# A minibinder interface on a phage head-tail adapter protein

A phenylalanine on a helix of the target, a phage head-tail adapter protein from Bacillota, is the landmark of this binding site. The site also takes in hydrophobic strand residues, several acidic side chains and a loop near the N-terminus.

Target sequence: MSRTFDHEVTLIKNVTNYDDLGNPIKDEEKTTILCDLKSIGRSEFYNASVQNMKPEIAFVVHAFEYDNQKLVKFDGIRYSVLRTYSDDDEFIELTCERVIGND

Starting minibinder, 89 residues: DNLAELRAALEALEPFTTVGPPTKKDRRRFYVNLYVLLRFINDPNASREALEAIRDFINRLLANPKIAADPSLGSTLKLLRRRVERRLQ

Here is the predicted structure of the unmutated complex.
């Protein structure tokens, strides 16, 4: 039952900033936090395949550090957050698929 | 420049150097302050003074055998130690 937060994951949030003239600038807000790595469960793999999704990895993070970021970076690879799950106030599990191509 | 925030976090974490790993009721307070340390480790503008204070504090935590042997916290603190030492090289 113990969790081991012995990996890092970078949470990425797309944000709109503005230049001195008020023009929008697309930017990324990055926050590196600790995580526990989890394997993808058998039933979740099956359900994702039916919906044409390819979950590869899951991260458990402290819920108070998560702010609905839709992208993460782990070990040099970018992932998209497919879904989140939490059954308590302390932790949230991010189920992710690799972003293929750019980024 | 925000050494006051760092000092406050280190003060909040200080009892755990003696007591050992946080109990369930103290866990949120422990990790909130530990994440302050991580923010400094990840801040490219963090001063060498801040990074050395963090490294030294992590070493004090790991010197407690209850903390070093804790399966969750020992690994976490060794990760943070590697990160701050990399910053100091």
């Amino acid at each position: 039952m113990s969790r081991t937060f012995d990996h890092e994951v970078t949470l990425i949030k797309n944000v709109t900033n503005y230049d001195d003239l008020g023009n929008p600038i697309k930017d990324e807000e990055k926050t590196t936090i600790l995580c526990d790595l989890k394997s993808i469960g058998r039933s979740e793999f099956y359900n994702a395949s039916v919906q044409n999704m390819k979950p590869e990895i899951a991260f458990v993070v402290h819920a108070f550090e998560y702010d609905n970021q839709k992208l993460v970076k782990f070990d040099g690879i970018r992932y998209s957050v497919l879904r989140t799950y939490s059954d308590d106030d302390e932790f949230i599990e991010l189920t992710c698929e690799r972003v293929i191509g750019n980024d | 420049d925000n050494l006051a925030e760092l000092r406050a976090a280190l003060e909040a974490l200080e009892p755990f150097t003696t007591v050992g790993p946080p109990t369930k009721k103290d866990r949120r307070r422990f990790y909130v302050n530990l994440y302050v340390l991580l923010r400094f480790i990840n801040d490219p503008n963090a001063s060498r003074e801040a990074l050395e204070a963090i490294r030294d504090f992590i070493n004090r935590l790991l010197a407690n055998p209850k903390i070093a042997a804790d399966p969750s916290l020992g690994s976490t603190l060794k990760l943070l130690r590697r990160r701050v030492e990399r910053r100091l090289q």

All structures and binding effects described here are computed, not measured in a laboratory.

In the starting model, binder helix 2 lies against target Phe64, His62, Ile33 and Leu34, while binder helix 5 follows the target from Arg3 to Glu8. Each round makes one substitution in the parent sequence, meaning the best design so far.

## Helix 2 and the hydrophobic patch

The predicted binding change for L34K is a large decrease. Binder Leu34 only grazes the target's own Leu34, yet with lysine there the complex cannot be placed reliably. So light a contact does not explain the loss; a charge may be unwelcome beside the hydrophobic patch, or the leucine may support the binder's fold.

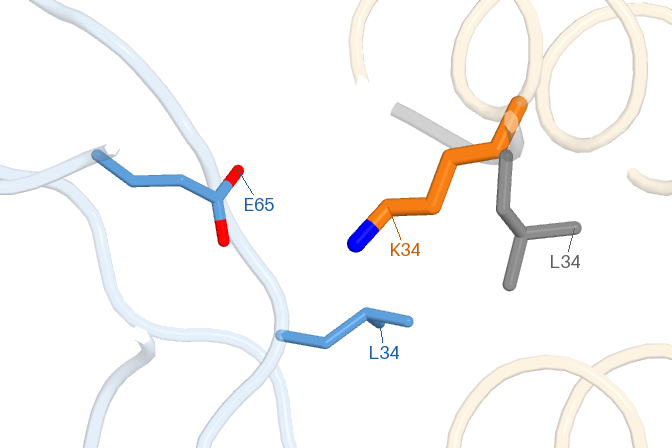
L34K beside target Leu34 and Glu65, with the old side chain in gray, the new one in orange and target residues in blue. Dashes in these pictures mark polar contacts in a single prediction; some don't hold up in repeat predictions, and the text doesn't count them.

Set against the parent sequence, the modelled affinity of the R29E variant comes out even. Neither arginine nor glutamate at this helix 2 position keeps a lasting contact with the target, which probably explains why the charge reversal is tolerated. Arg29 stays.

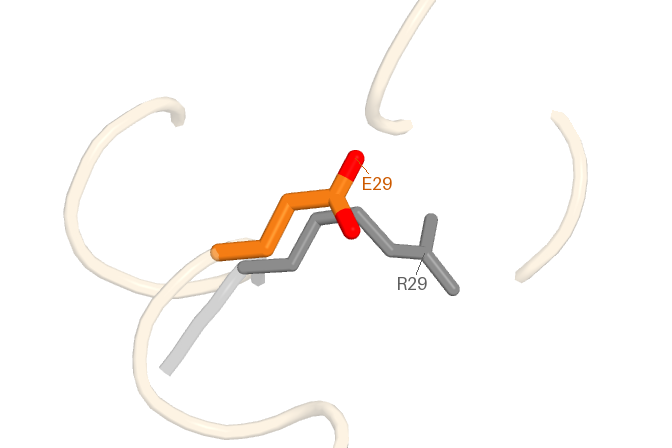
R29E, with no target residue near enough to be drawn.

The Y31A variant's affinity is estimated to be far lower than that of the parent sequence. Binder Tyr31 rests against target His62 and Phe64, and the alanine variant has no dependable binding mode. A methyl group presumably cannot replace the broad surface that tyrosine offers those rings.

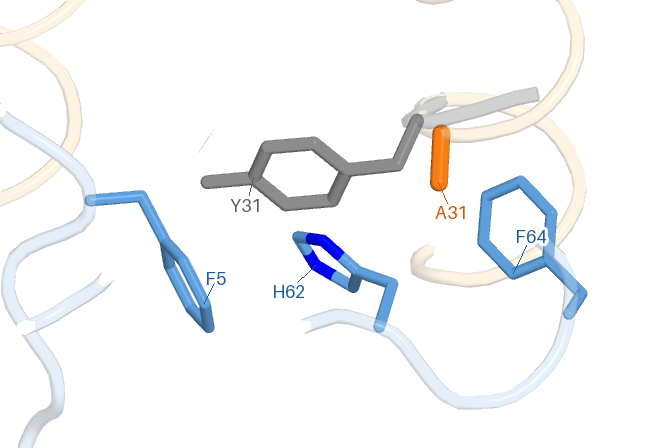
Y31A laid onto the parent's pose, with target Phe5, His62 and Phe64.

For Y35A, the computed change in binding is a steep drop. Binder Tyr35 touches target Ile33, Leu34, His62, Phe64 and Glu65, and hydrogen bonds to His62 and the Leu34 backbone. Alanine has neither the reach nor the polar group for this, a likely reason why no convincing complex emerges.

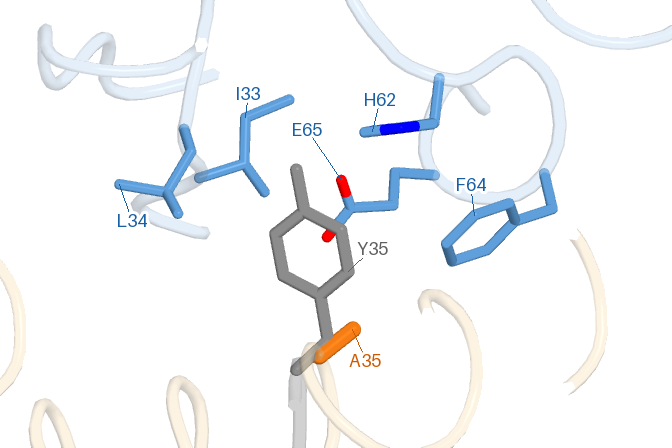
Y35A among target Ile33, Leu34, His62, Phe64 and Glu65.

## Helix 5 and the N-terminal stretch

In predicted affinity, the T76I variant finishes far behind the parent sequence. Binder Thr76 hydrogen bonds to the backbone of target Phe5, whereas isoleucine leaves the binder without a trustworthy placement. Replacing the hydroxyl with hydrocarbon probably both crowds the loop and deprives its backbone of a partner.

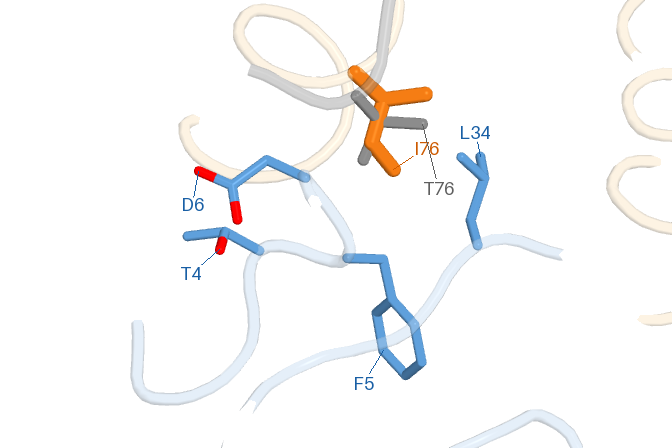
T76I with target Thr4, Phe5, Asp6 and Leu34.

The P71L variant is expected to bind about as well as the parent sequence. Binder Pro71 brushes target Ser2 and Thr4, and leucine makes no consistent contact. Little seems to depend on this peripheral touch, and the proline is retained.

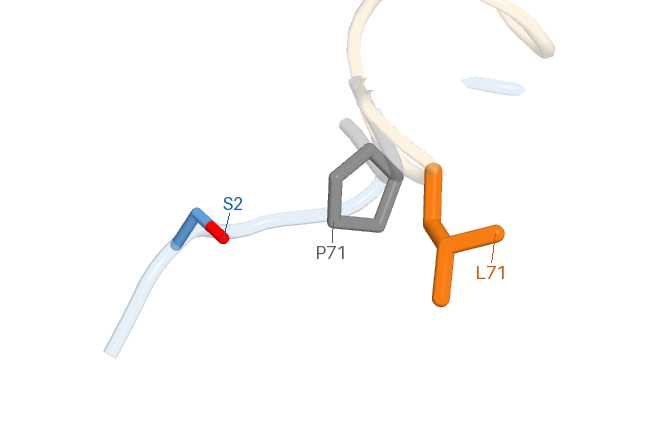
P71L near target Ser2.

The predicted effect of R83L on binding is a decrease. Binder Arg83 lies against target Glu8 and forms a salt bridge with it. Leucine cannot pair with a carboxylate, and the variant's pose is uncertain, suggesting that the charge pair helps locate helix 5.

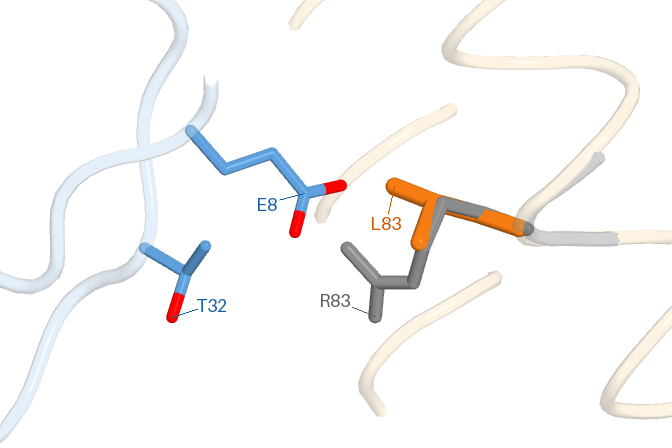
R83L superimposed on the parent's pose, with target Glu8 and Thr32.

## Around target Leu34 and Glu8

Compared with the parent sequence, the L38A variant falls far behind in modelled affinity. Leu38, on binder helix 2, covers target Ile33 and Leu34, and trimming it to alanine leaves no well-defined complex. These strand residues appear to need a sizeable nonpolar partner.

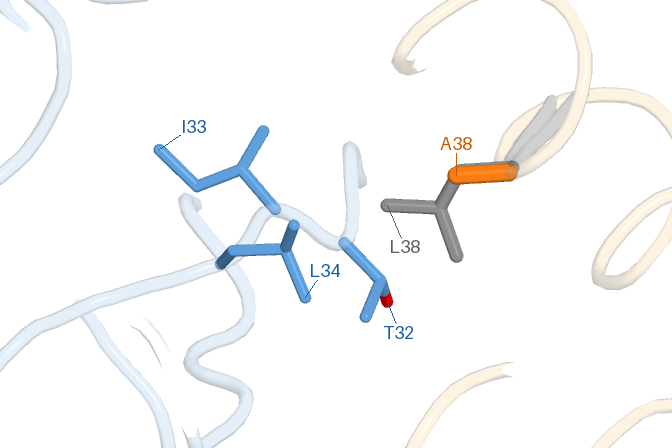
L38A laid onto the parent's pose, with target Thr32, Ile33 and Leu34.

The L79H variant's affinity is estimated to be higher than that of the parent sequence. Leu79, on binder helix 5, sits against target Asp6 and His7 without any polar bonding. Histidine contacts Asp6 and Glu8, hydrogen bonding to the Asp6 backbone and to Glu8, while binder Ser75 gains a hydrogen bond to Asp6. A polar ring seems to suit this acidic stretch better than plain hydrocarbon does. L79H is carried forward.

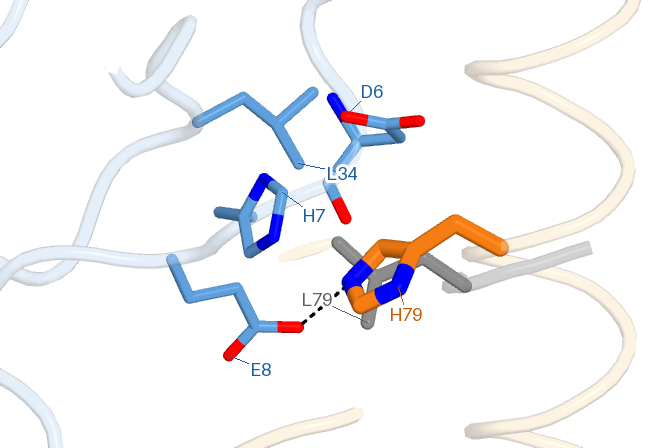
L79H with target Asp6, His7, Glu8 and Leu34.

## Around target Phe64 and Glu65

The computed binding change for V32Y is a decrease. Both valine and tyrosine at this helix 2 position touch target Phe64, so the contacts alone do not account for it. The larger, rigid ring finds no new partner and may be awkward to accommodate.

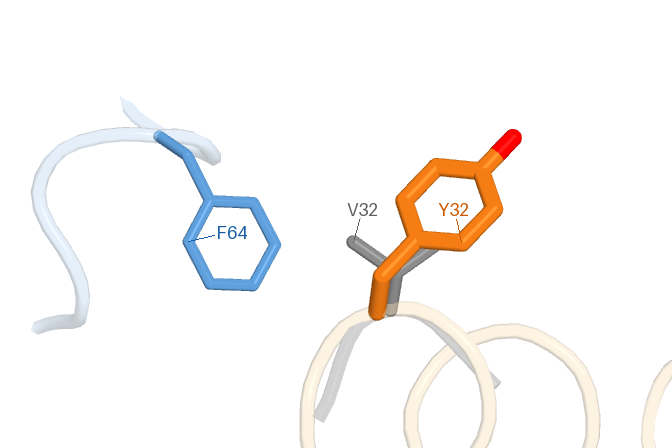
V32Y next to target Phe64.

Set against the parent sequence, the predicted affinity of the Y35R variant comes out ahead. The tyrosine's broad packing and its hydrogen bonds to target Leu34 and His62 give way to a salt bridge with target Glu65, and binder Leu38 now also reaches target Thr32. Given how poorly alanine fares here, the position seems to need a substantial interaction, and a well-placed charge pair can apparently outweigh a wider spread of contacts. The parent sequence becomes L79H+Y35R.

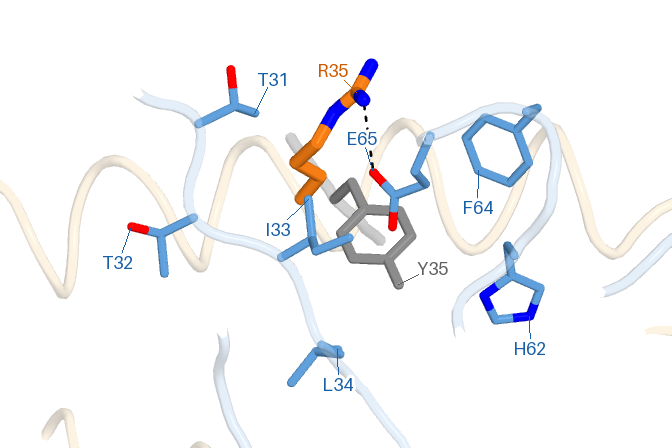
Y35R with target Thr31, Thr32, Ile33, Leu34, His62, Phe64 and Glu65.

The R28Y variant is estimated to bind more weakly than the parent sequence. Arg28, on binder helix 2, leans on target Phe64, and so does tyrosine, leaving the cause unclear. A flexible, positively charged chain may fit beside that ring better than another aromatic group.

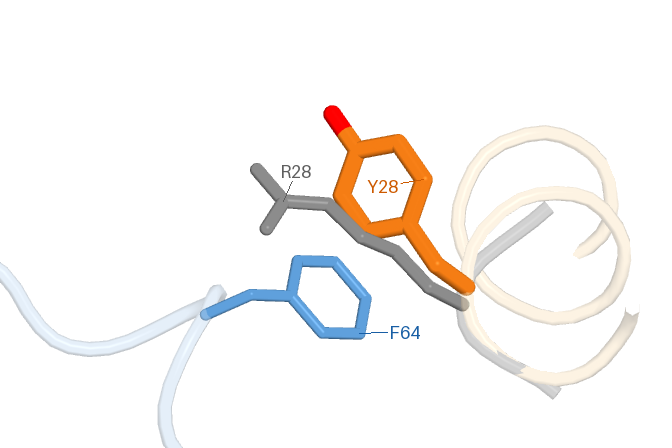
R28Y beside target Phe64.

## The loop side and the helix side of the site

For S75K, the prediction is essentially no change in binding. On helix 5, the serine's hydrogen bond to target Asp6 is exchanged for lysine packing against target Thr4, and binder Tyr31 picks up a contact with target Leu34. The gains and the loss may cancel, and Ser75 stays.

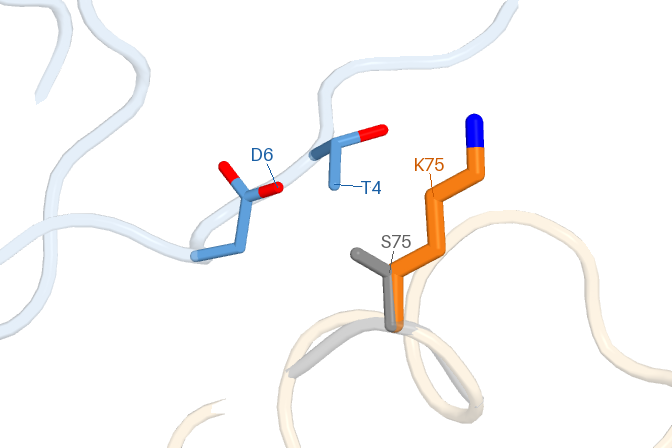
S75K with target Thr4 and Asp6.

The modelled affinity of the V32M variant comes out level with the parent sequence. Methionine keeps the valine's contact with target Phe64 and adds no other. Its flexibility may let it settle where tyrosine fits less well, but the substitution is not adopted.

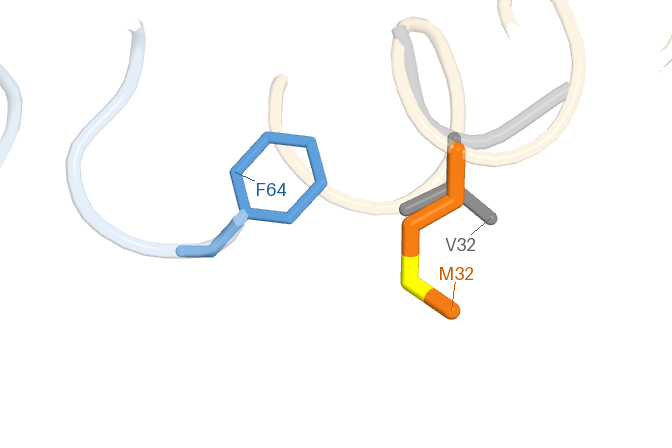
V32M next to target Phe64.

The T76S variant's affinity is estimated to exceed that of the parent sequence. Binder Thr76 both touches target Phe5 and hydrogen bonds to its backbone. Serine gives up the packing but bonds to the backbone of Thr4 as well as Phe5. Elsewhere, binder Lys24 gains a salt bridge with target Asp89 and binder Tyr31 gains contacts with target Phe5 and Leu34, while the hydrogen bonds from binder Ser72 to the target Arg3 backbone and from binder Ser75 to target Asp6 disappear.

Together with the isoleucine result, this suggests that the position favors a hydroxyl with little bulk around it, perhaps letting both helices seat differently. The parent sequence becomes L79H+Y35R+T76S.

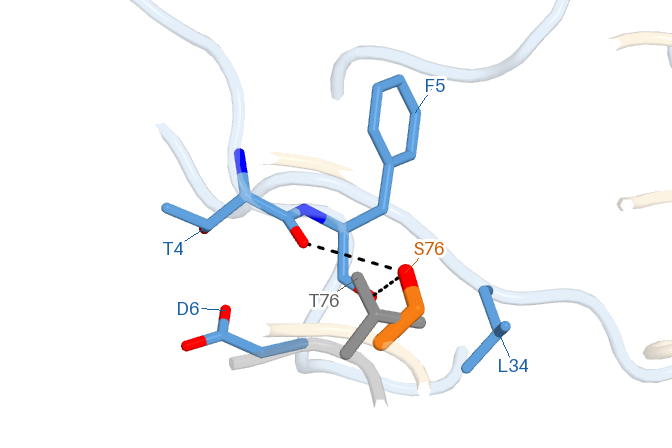
T76S with target Thr4, Phe5, Asp6 and Leu34.

The predicted binding change for R35K is a decrease. Lysine preserves the salt bridge to target Glu65 and adds a contact with target Ile33, but binder Tyr31 loses touch with target Phe64. Positive charge alone seems not to reproduce the benefit of arginine, whose longer reach and flat guanidinium group may position helix 2 better.

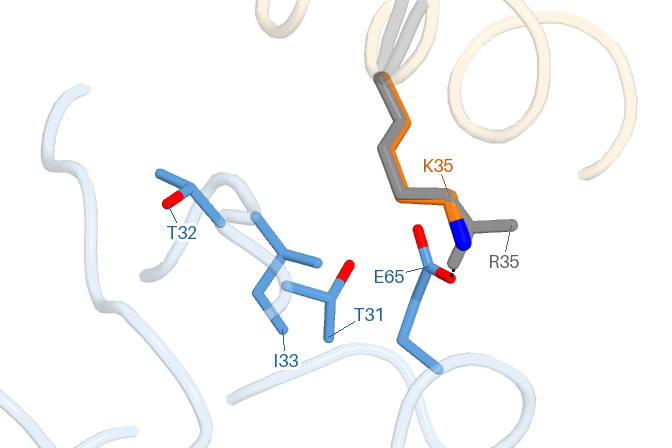
R35K with target Thr31, Thr32, Ile33 and Glu65.

Against the parent sequence, the R28K variant comes out even in computed affinity. Lysine meets target Phe64 as arginine does. This fits the idea that a long, flexible, basic chain serves here better than tyrosine, and Arg28 is retained.

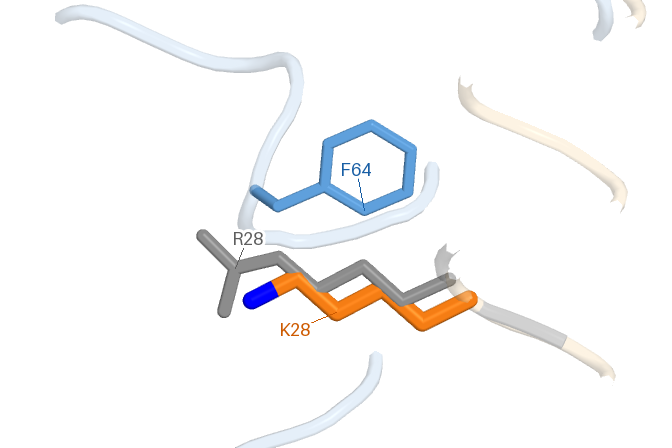
R28K beside target Phe64.

Tried again with Ser76 now in the binder, V32M gives an estimated affinity close to that of the parent sequence. Valine and methionine once more both rest on target Phe64, so the change on helix 5 appears not to alter this position's tolerance. Val32 stays.

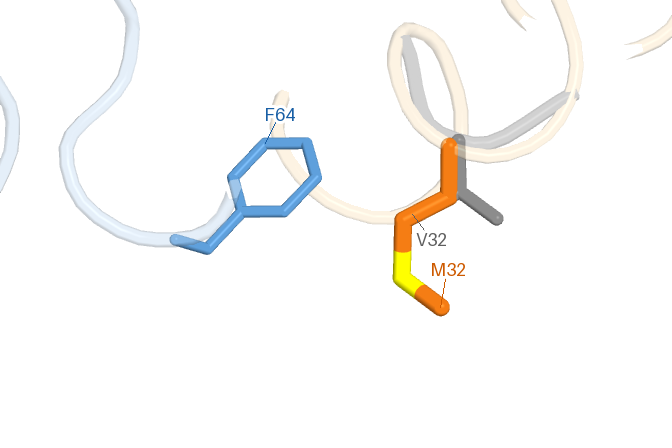
V32M with target Phe64.

## The assembled interface

The best design is L79H+Y35R+T76S. It is predicted to bind far better than the starting minibinder, and its interface is modelled with confidence.

Final sequence: DNLAELRAALEALEPFTTVGPPTKKDRRRFYVNLRVLLRFINDPNASREALEAIRDFINRLLANPKIAADPSLGSSLKHLRRRVERRLQ

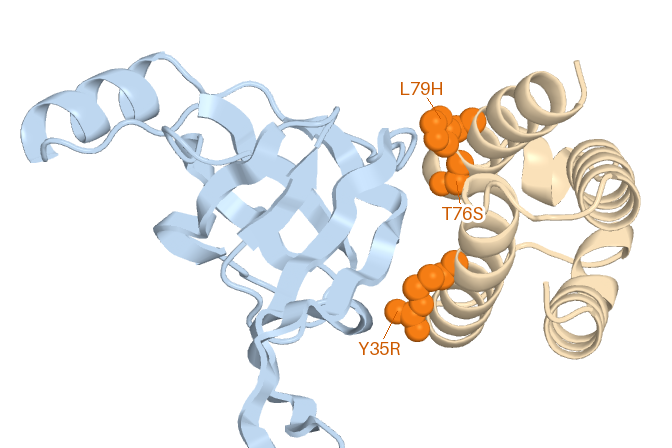
The whole final complex, with the target in pale blue, the binder in pale orange and the side chains that differ from the start as orange spheres.

## What the target wants from a binder

On helix 2, the predictions favor a hydrophobic center with basic residues beside it. Binder Tyr31 supplies a ring for target Phe5, Leu34, His62 and Phe64, while binder Leu34 and Leu38 cover the strand around target Leu34. Arginine is the best residue tried at binder position 35, opposite target Glu65. Next to target Phe64, binder position 28 accepts arginine or lysine, and position 32 accepts valine or methionine.

On helix 5, the predictions favor polar side chains: a small serine at 76 for the target's loop backbone, histidine at 79 for target Asp6 and Glu8, and arginine at 83 to pair with Glu8. Binder positions 71 and 75, like 29 on helix 2, tolerate the substitutions tried without a predicted gain.

The models argue most strongly against alanine at binder positions 31, 35 or 38, lysine at 34 and isoleucine at 76. They also disfavor tyrosine at 28 or 32, leucine at 83, and lysine in place of arginine at 35.